# Nanobody design against a sunflower leucine-rich repeat protein

The target is the putative leucine-rich repeat domain, L domain-like protein of Helianthus annuus.

Target sequence: MKAFGDLQLPNLISWSTTDCENLESFPDLQLSKLTMLKEMDIRYCPMMDASFPRGLWPPNLCSLKIGGLKKPISEWGYQNFPASLVKLELRGEPDVRNFSQLSHFFPSSLTSLDIYEFHNLESVSRGLQHLTSLQHLTISRCPKVNDLPETLLPSLLSLTILYGCPKLKERCEGRGSHYWPLISHIPKIQIEWRYLFIKYPLIYI

Starting nanobody, numbered sequentially along the chain: QVQLQESGGGLVQAGGSLRLSCAVSGITFSHADMYWYRQAPGKQRELVAIIDPRGGADYADSAKGRFTISRDNTKNTVYLQMDNLKPEDTAVYYCNADYGFGDYWGQGTQVTVSS

Structure prediction before any mutation:
Amino acid sequence: MKAFGDLQLPNLISWSTTDCENLESFPDLQLSKLTMLKEMDIRYCPMMDASFPRGLWPPNLCSLKIGGLKKPISEWGYQNFPASLVKLELRGEPDVRNFSQLSHFFPSSLTSLDIYEFHNLESVSRGLQHLTSLQHLTISRCPKVNDLPETLLPSLLSLTILYGCPKLKERCEGRGSHYWPLISHIPKIQIEWRYLFIKYPLIYI
Amino acid sequence: QVQLQESGGGLVQAGGSLRLSCAVSGITFSHADMYWYRQAPGKQRELVAIIDPRGGADYADSAKGRFTISRDNTKNTVYLQMDNLKPEDTAVYYCNADYGFGDYWGQGTQVTVSS
């Protein structure tokens, strides 16, 4: 399927890609008409030109998962995301070595940022400073990342460092680690599940 | 209606091997992150292995070097090959799929490793 036709479900609340190996674009202007759409997952669509829809995002979108697209997000221009967008999950981009390359992509409304599978990413300390509402940061499968956005750490409610982040784990784990003085105040710290013990369901129920 | 069905558990002697399977329906399997978890009696459920849609795998320290996660997208099935099993591997093993905005679990399969 190279493109969606008319979306026949104006009350759609959540959308995830299905069988999208050949999907090249979203319908022009139809995404902005999806006023009920809150959640959108467009990961792993290798033929999709992610510069579409050219800033015409669903006006009440709250959560976006994106990555694995034909045009890497590092090549996108400014995106006019709705102010309702509070959660963003990104899947890896091989050409990204630090987040200053993506600073224009991250909307200031974000409260939660999840980054996955950035195999060449070395630094997240730059490019995120404008995210003054950020409360939740998750990093997974980013083997070369060795720093944190220090100016944002005081406001975090959770920091999650999952599997595949050996450099960051070493610098964050334990009282003698480099980052411990800067993250020890965070109410919820999870390093490879040690502090929360589960993703789903909660062990204590 | 999403369904995850684990199989391949059972009783095995220490040093032995088992291969777990999890058949998945009701989602686009090729886009799902797939996980194996386990829960021993009286213990918290813990992550064992993950395999992403691109085939990238990672493991808990307790599983590294002994367990191998794999997937077959033509059969919508994820596998866990468990070698050199130890009594401490005794647990119920759960298959988990992360797809879209849903989180889906199987009912689990018992693995018992006798000494």
């Amino acid at each position: 399927m190279k493109a969606f036709g008319d979306l026949q479900l104006p009350n759609l609340i959540s959308w995830s890609t299905t069988d999208c190996e050949n999907l090249e674009s979203f319908p022009d202007l139809q995404l902005s008409k999806l006023t009920m759409l809150k959640e959108m997952d467009i990961r792993y669509c290798p033929m999709m030109d992610a510069s579409f829809p050219r800033g015409l995002w669903p006006p009440n979108l709250c959560s976006l998962k994106i990555g694995g697209l034909k045009k890497p997000i590092s090549e996108w221009g400014y995106q006019n995301f709705p102010a309702s967008l509070v959660k963003l999950e990104l899947r890896g981009e091989p050409d990204v070595r630090n987040f200053s390359q993506l600073s224009h992509f991250f909307p200031s409304s974000l409260t939660s940022l999840d980054i996955y599978e950035f195999h060449n990413l070395e630094s997240v300390s730059r490019g995120l400073q404008h995210l003054t509402s950020l409360q939740h940061l998750t990093i997974s499968r980013c083997p070369k990342v060795n720093d944190l956005p220090e100016t944002l750490l005081p406001s975090l409610l959770s920091l999650t460092i999952l599997y595949g982040c050996p450099k960051l784990k070493e610098r964050c784990e334990g009282r003698g680690s480099h980052y411990w003085p800067l993250i020890s105040h965070i109410p919820k710290i999870q390093i490879e599940w040690r502090y929360l013990f589960i993703k789903y369901p909660l062990i204590y129920i | 209606q999403v369904q995850l069905q684990e199989s391949g558990g059972g009783l095995v002697q220490a040093g032995g091997s088992l291969r777990l399977s999890c058949a998945v329906s009701g989602i686009t399997f090729s886009h799902a992150d797939m996980y194996w978890y386990r829960q021993a009696p009286g213990k918290q459920r813990e992550l064992v292995a993950i395999i992403d849609p691109r085939g990238g795998a990672d493991y808990a320290d307790s599983a590294k070097g002994r367990f191998t996660i794999s997937r077959d997208n033509t059969k919508n099935t994820v596998y866990l090959q468990m070698d050199n099993l130890k009594p401490e591997d005794t647990a119920v093993y759960y298959c988990n799929a992360d797809y879209g905005f849903g989180d889906y679990w199987g009912q689990g399969t018992q693995v018992t490793v006798s000494s």

The structures and binding effects described here are all computed predictions, not measurements.

## Round 1

Problem: What does arginine in place of Tyr99, in the binder's CDR3 loop, do?

Solution: It is predicted to impair binding. Tyr99 only grazes the target's Ser16, Thr17 and Thr18, and the variant has no reliable pose. A flexible, charged side chain may suit this small, uncharged patch less than a ring does. The starting design remains the current lead.

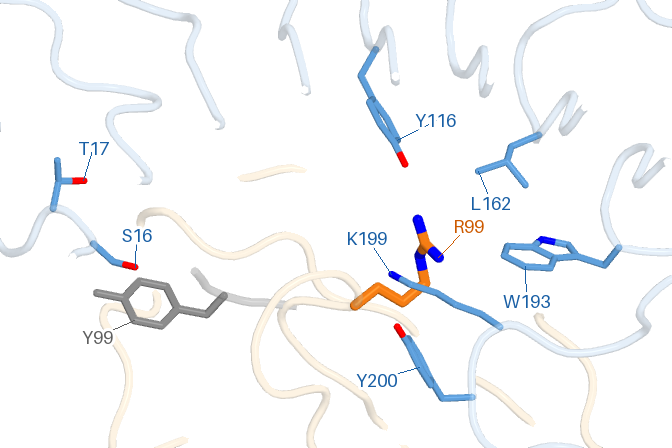
Arginine (orange) in place of Tyr99 (gray), overlaid on the earlier pose, with target residues including Ser16, Thr17 and Trp193 in blue. Throughout, dashed lines are the polar contacts of just the one model drawn; some don't hold up in repeat predictions, and the text doesn't count them.

## Round 2

Problem: How does the binder fare with valine in place of Pro53 and alanine in place of Gly56 in CDR2, plus serine in place of Asp103 in CDR3?

Solution: Predicted binding is weaker, so the current lead stays. Pro53 rests against target Tyr44, while Gly56 and Asp103 skim target Arg141 and Tyr200, respectively. The variant cannot be placed with confidence, and no single substitution can be blamed.

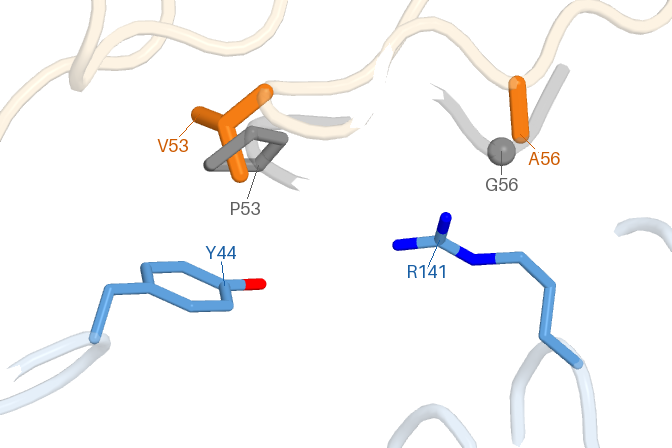
Valine in place of Pro53 and alanine in place of Gly56, with target Tyr44 and Arg141.

## Round 3

Problem: What about glycine in place of Ala57 in CDR2, with tryptophan in place of Phe101 in CDR3?

Solution: The pair is predicted to impair binding and is dropped. Ala57 hardly meets target Arg141, but Phe101 lies across the target's strands, on Glu39, Met40, Asp41, Ser63 and Lys65. Tryptophan might be too large there, or glycine might loosen CDR2; no dependable pose emerges to help decide.

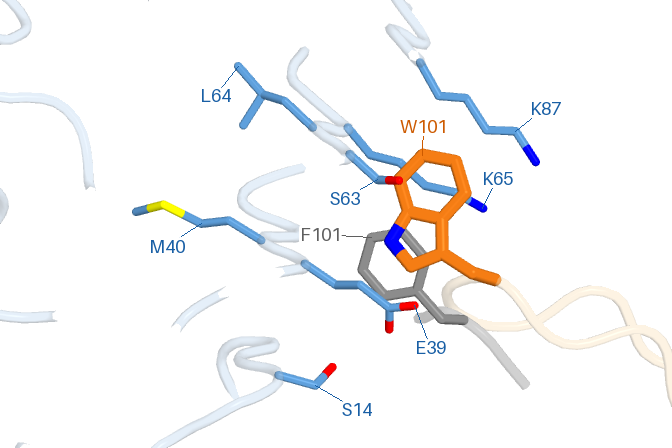
Tryptophan in place of Phe101, with target residues including Glu39, Met40, Ser63 and Lys65.

## Round 4

Problem: What follows from glycine in place of His31 in CDR1, isoleucine in place of Pro53 and serine in place of Asp103?

Solution: Predicted binding is about the same, and the current lead is kept. In a shifted pose, Ile53 retains proline's contact with target Tyr44 and adds Asp19. His31's glancing contacts with target Thr17, Cys20, Arg43 and Tyr44 give way to a faint one with Thr18, and position 103 brushes target Lys199 instead of Tyr200. Small gains and losses may cancel.

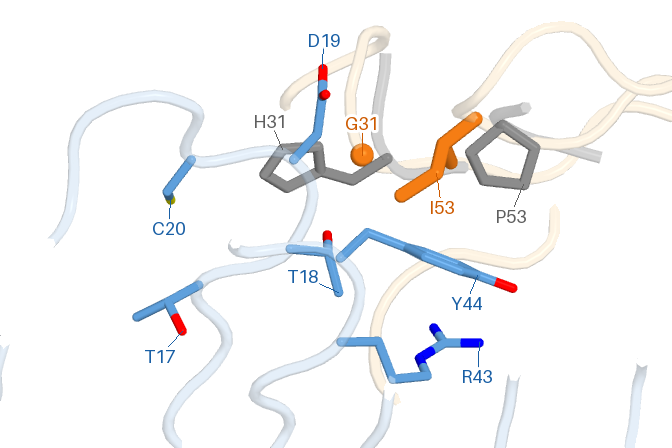
Isoleucine in place of Pro53 and glycine in place of His31, with target Thr17 through Cys20, Arg43 and Tyr44.

## Round 5

Problem: What is the effect of valine in place of Asp58 in CDR2?

Solution: Predicted binding is weaker, and aspartate stays. Asp58 sits against target Tyr163 and hydrogen-bonds to the backbone of target Gly164. Valine's side chain cannot make that bond, which may be why no convincing pose appears.

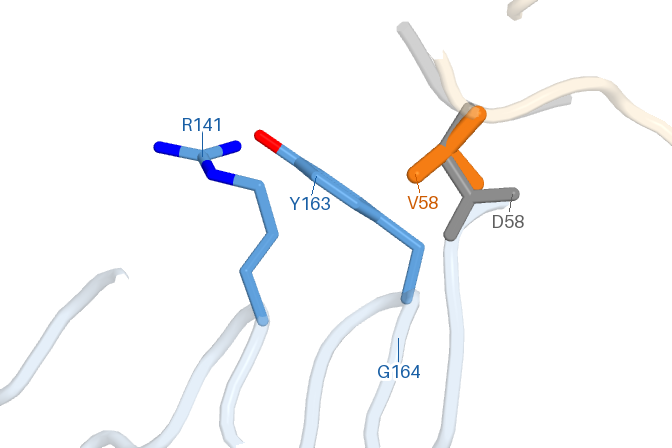
Valine in place of Asp58, with target Arg141, Tyr163 and Gly164.

## Round 6

Problem: Suppose the binder has tyrosine in place of Asp33 in CDR1 and valine in place of Phe101. What happens?

Solution: These substitutions are predicted to impair binding and are discarded. Tyrosine cannot keep Asp33's salt bridge to target Arg91, though it removes a negative charge near target Glu117. Valine offers less surface than phenylalanine to the patch around target Met40. The pose is uncertain, and either change could be responsible.

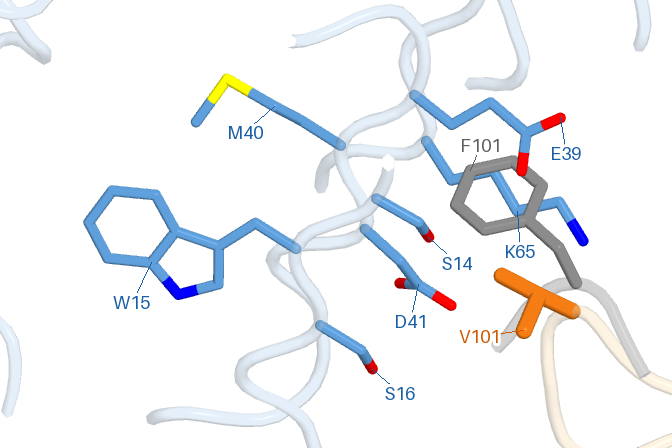
Valine in place of Phe101, with target residues including Glu39, Met40, Asp41 and Lys65.

## Round 7

Problem: How does the binder respond to tryptophan in place of Tyr99?

Solution: Predicted binding is stronger, and this design becomes the current lead. Where tyrosine merely skirts the target loop, tryptophan presses against its Ser16. The pose shifts, and binder His31 gains a hydrogen bond to target Thr17. Given arginine's result, a broad, neutral ring seems to suit this position.

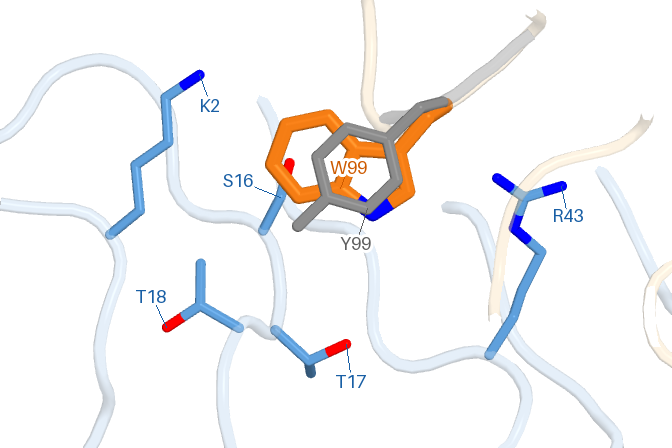
Tryptophan in place of Tyr99, with target residues including Ser16, Thr17 and Thr18.

## Round 8

Problem: What comes of tyrosine in place of Asp52 in CDR2?

Solution: It is predicted to improve binding and joins the current lead. Asp52 forms a salt bridge with target Arg141 but lies near the like charge of target Glu117. Tyrosine lies against Arg141, which now pairs with binder Asp58. The likely benefit is relief from repulsion while the arginine still has an acidic partner.

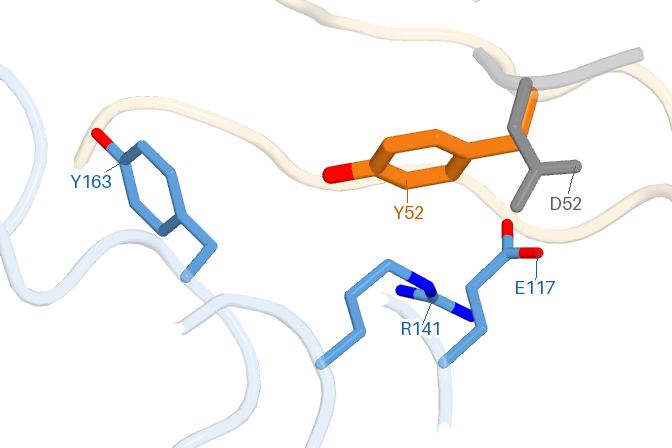
Tyrosine in place of Asp52, with target Glu117, Arg141 and Tyr163.

## Round 9

Problem: What do tryptophan in place of Tyr52 and, in CDR3, glutamate in place of Asp98 do together?

Solution: Predicted binding is stronger, and both enter the current lead. Trp52 keeps the packing against target Arg141 and extends it to Tyr116. Asp98 scarcely reaches target Lys65, whereas the longer glutamate forms salt bridges with target Arg43, Lys65 and Arg91. The binder's framework loses Leu47's contact with target Trp193 and Asp61's salt bridge to target Arg194. The gains apparently outweigh this, but cannot be credited to either substitution alone.

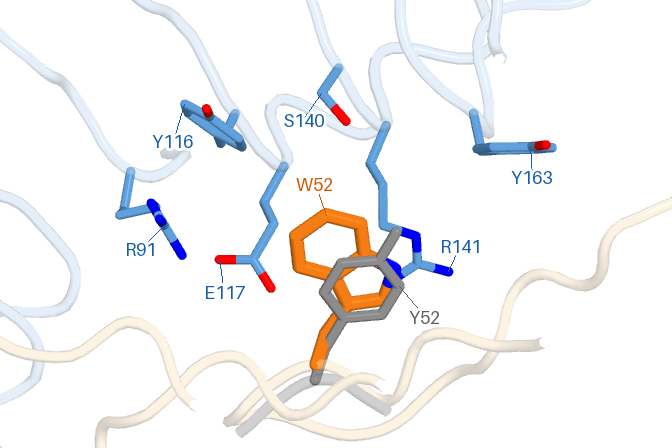
Tryptophan in place of Tyr52, with target residues including Tyr116, Glu117 and Arg141.

## Round 10

Problem: How about lysine in place of Thr28 in CDR1, isoleucine in place of Pro53 and serine in place of Asp103?

Solution: The combination is predicted to impair binding and is set aside. Lys28 trades threonine's hydrogen bond to the target's Thr17 backbone for packing on target Thr18 and a salt bridge to Glu21. Position 53 still meets target Tyr44, and position 103 has no lasting contact either way. However, binder His31 loses its hydrogen bonds to target Thr17 and the Arg43 backbone, and binder Glu98 its bridge to Arg43, perhaps costing more than lysine adds.

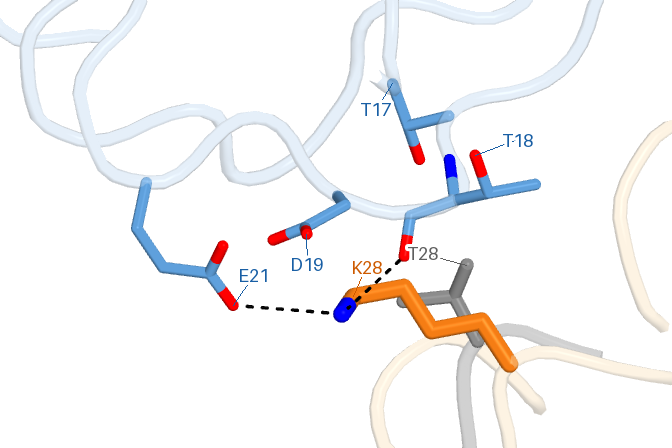
Lysine in place of Thr28, with target Thr17, Thr18, Asp19 and Glu21.

## Round 11

Problem: What happens with arginine in place of the binder's Gly56?

Solution: Predicted binding is far weaker, so glycine stays. Gly56 lies just within reach of target Arg141, and the variant finds no trustworthy pose. Crowding, charge repulsion or the loss of glycine's backbone freedom could each contribute.

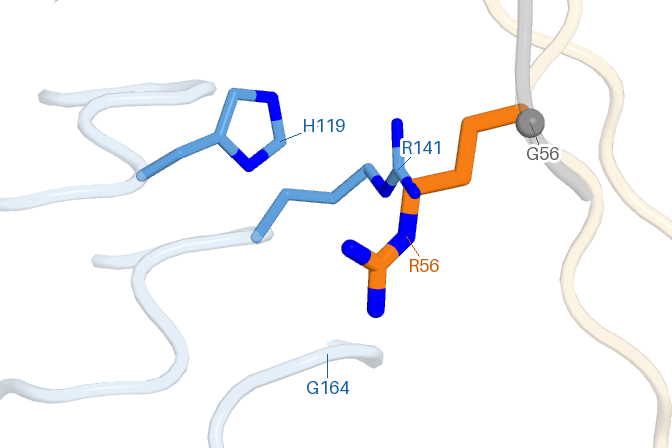
Arginine in place of Gly56, overlaid on the earlier pose, with target His119, Arg141 and Gly164.

## Round 12

Problem: What does isoleucine in place of the binder's Pro53 do on its own?

Solution: It is predicted to impair binding greatly, leaving the current lead unchanged. Both residues contact target Tyr44, so the visible losses lie elsewhere. Binder Thr28 and His31 lose their hydrogen bonds to the target backbone at Thr17 and Arg43, respectively, and binder Glu98 loses its bridge to Arg43. In this particular design, rigid proline may help keep those partners aligned.

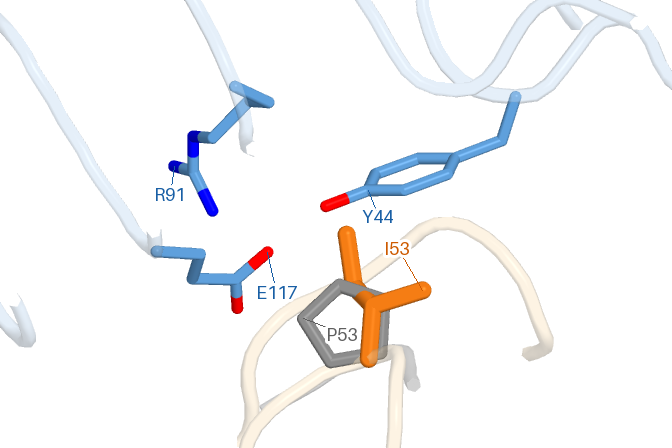
Isoleucine in place of Pro53, with target Tyr44, Arg91 and Glu117.

## Round 13

Problem: And if the binder carries both isoleucine in place of Pro53 and arginine in place of Gly56?

Solution: Predicted binding is much weaker, and neither is adopted. With no credible pose, the fate of the contacts with target Tyr44 and Arg141 is unknown. Each substitution is unfavorable alone in the current lead, and pairing them brings no rescue.

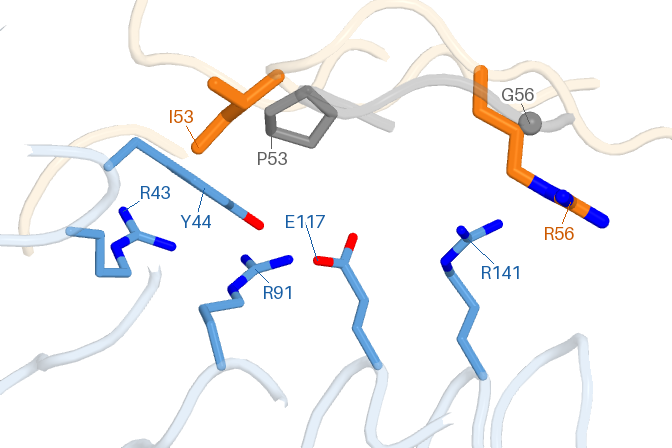
Isoleucine in place of Pro53 and arginine in place of Gly56, with target residues including Tyr44 and Arg141.

## Round 14

Problem: How does the binder do with glycine in place of His31, glutamate in place of Asp33 and arginine in place of Gly56?

Solution: The set is predicted to impair binding severely, and the current lead stands. Gly31 only brushes target Tyr44, giving up histidine's packing there and its hydrogen bonds to target Thr17 and the Arg43 and Tyr44 backbone. Glu33 keeps the bridge to target Arg91 and adds Arg43, but approaches target Glu89, while Arg56 presses against the like-charged target Arg141. The pose shifts: binder Thr28 gains packing on target Thr18, but binder Arg54 loses target Tyr44 and Gly92, and binder Glu98 loses target Arg91. Lost bonds and repulsion probably both matter.

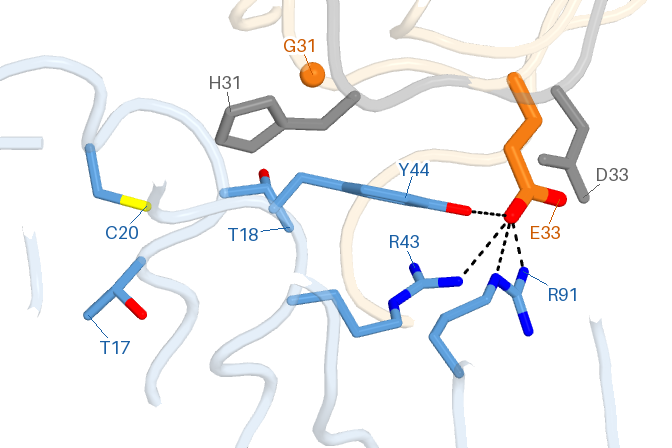
Glycine in place of His31 and glutamate in place of Asp33, with target residues including Thr17, Arg43, Tyr44 and Arg91.

## Round 15

Problem: What results from giving the binder aspartate in place of Pro53, histidine in place of Gly100 and phenylalanine in place of Asp103?

Solution: Predicted binding is far weaker, and none is retained. In the current lead, Pro53 leans on target Tyr44, Gly100's backbone hydrogen-bonds to target Asp41 and Lys65, and Asp103 has no stable partner. Gly100's close approach may leave no room for histidine, but the unresolved pose and simultaneous changes leave the cause open.

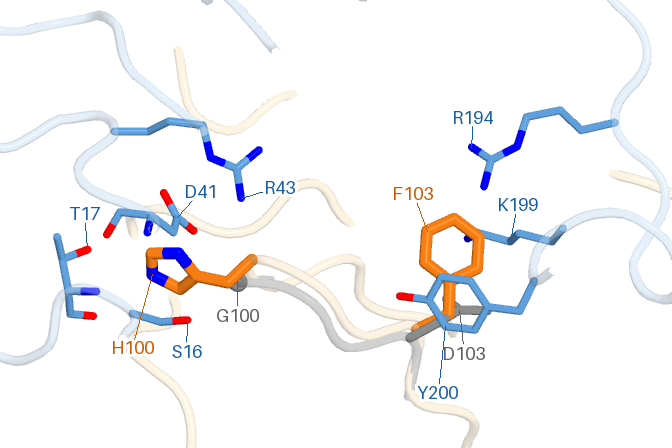
Histidine in place of Gly100 and phenylalanine in place of Asp103, overlaid on the earlier pose, with target residues including Asp41, Arg43 and Tyr200.

## Round 16

Problem: What about histidine in place of the binder's Pro53?

Solution: It is predicted to impair binding sharply and is not kept. His53 maintains packing on target Tyr44 and hydrogen-bonds to target Asp19. As the pose moves, binder Arg54 bridges to Asp19 and binder Leu47 regains target Trp193. Yet binder Thr28 and His31 lose their hydrogen bonds to target Thr17, and His31 also loses the target's Arg43 backbone. The new contacts seem not to repay the disturbance to CDR1.

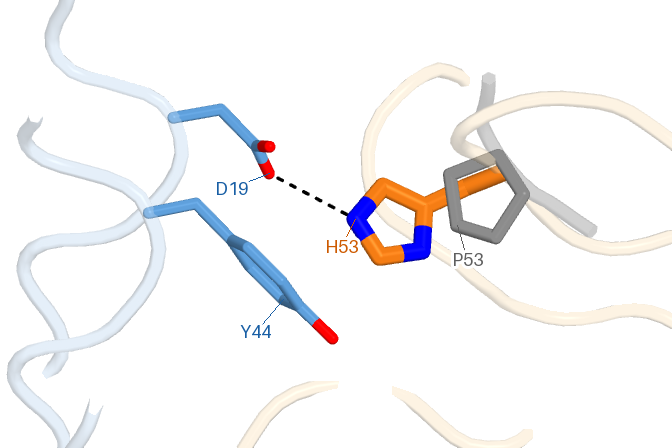
Histidine in place of Pro53, with the old binder overlaid on the new pose, beside target Asp19 and Tyr44.

## Round 17

Problem: How does the binder fare with glutamate in place of Asp33, tyrosine in place of Trp52 and isoleucine in place of Pro53?

Solution: Predicted binding is stronger, making this the current lead. Glu33 keeps the bridge to target Arg91 and adds Arg141, despite lying near target Glu117. Tyr52 holds target Arg141 but gives up Tyr116, and Ile53 stays on target Tyr44. In the shifted pose, binder Tyr35 and Leu47 settle against target Trp193, and binder Thr28 against target Thr18. Binder Thr28, His31 and Arg54 lose hydrogen bonds to the target backbone. Since isoleucine alone is strongly unfavorable, its effect appears to depend on its neighbors, which may permit a pose where new contacts compensate.

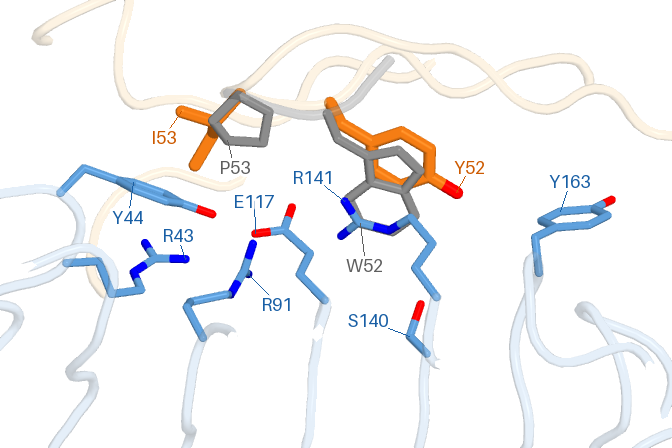
Tyrosine in place of Trp52 and isoleucine in place of Pro53, with target residues including Tyr44, Arg91 and Arg141.

## What the target wants from a binder

The best design overall comes from round 17: QVQLQESGGGLVQAGGSLRLSCAVSGITFSHAEMYWYRQAPGKQRELVAIIYIRGGADYADSAKGRFTISRDNTKNTVYLQMDNLKPEDTAVYYCNAEWGFGDYWGQGTQVTVSS

It differs from the start by Glu33, Tyr52, Ile53, Glu98 and Trp99. Its predicted binding is far stronger, and its interface is modelled with confidence.

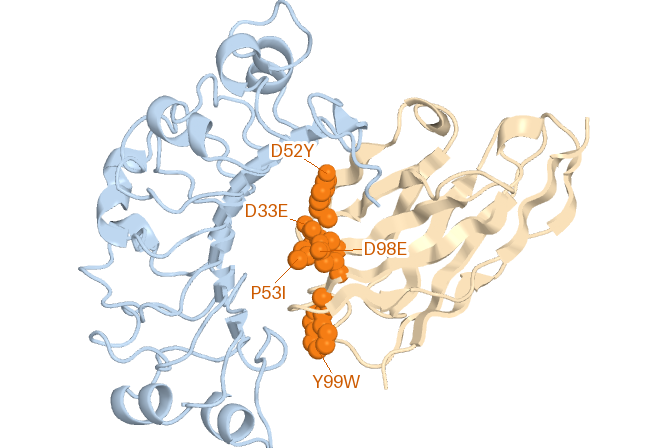
The final complex, with the target pale blue, the binder pale orange and side chains that differ from the start as orange spheres.

The predictions favor aromatic binder residues at position 99, where tryptophan meets target Ser16 and Thr18, and at 52, against target Arg141. Single substitutions support both, as well as aspartate over valine at 58, beside target Tyr163. Acidic side chains at 33 and 98 appear to suit the target's basic residues, although the glutamates arrive with other changes and Glu98 is not among the final design's main contacts.

The favored interface also keeps binder Phe101 on the strands around target Met40, the Gly100 backbone bonded to target Lys65, and binder Ile53 and Arg54 against target Tyr44. Binder Tyr35, Leu47 and Ile50 supply hydrophobic cover for target Trp193.

The predictions disfavor arginine at binder positions 56 and 99 and, less conclusively, replacing Gly100 or Phe101. They also caution against changing Pro53 alone, since a substitution can keep its own contact while hydrogen bonds are lost in a neighboring loop.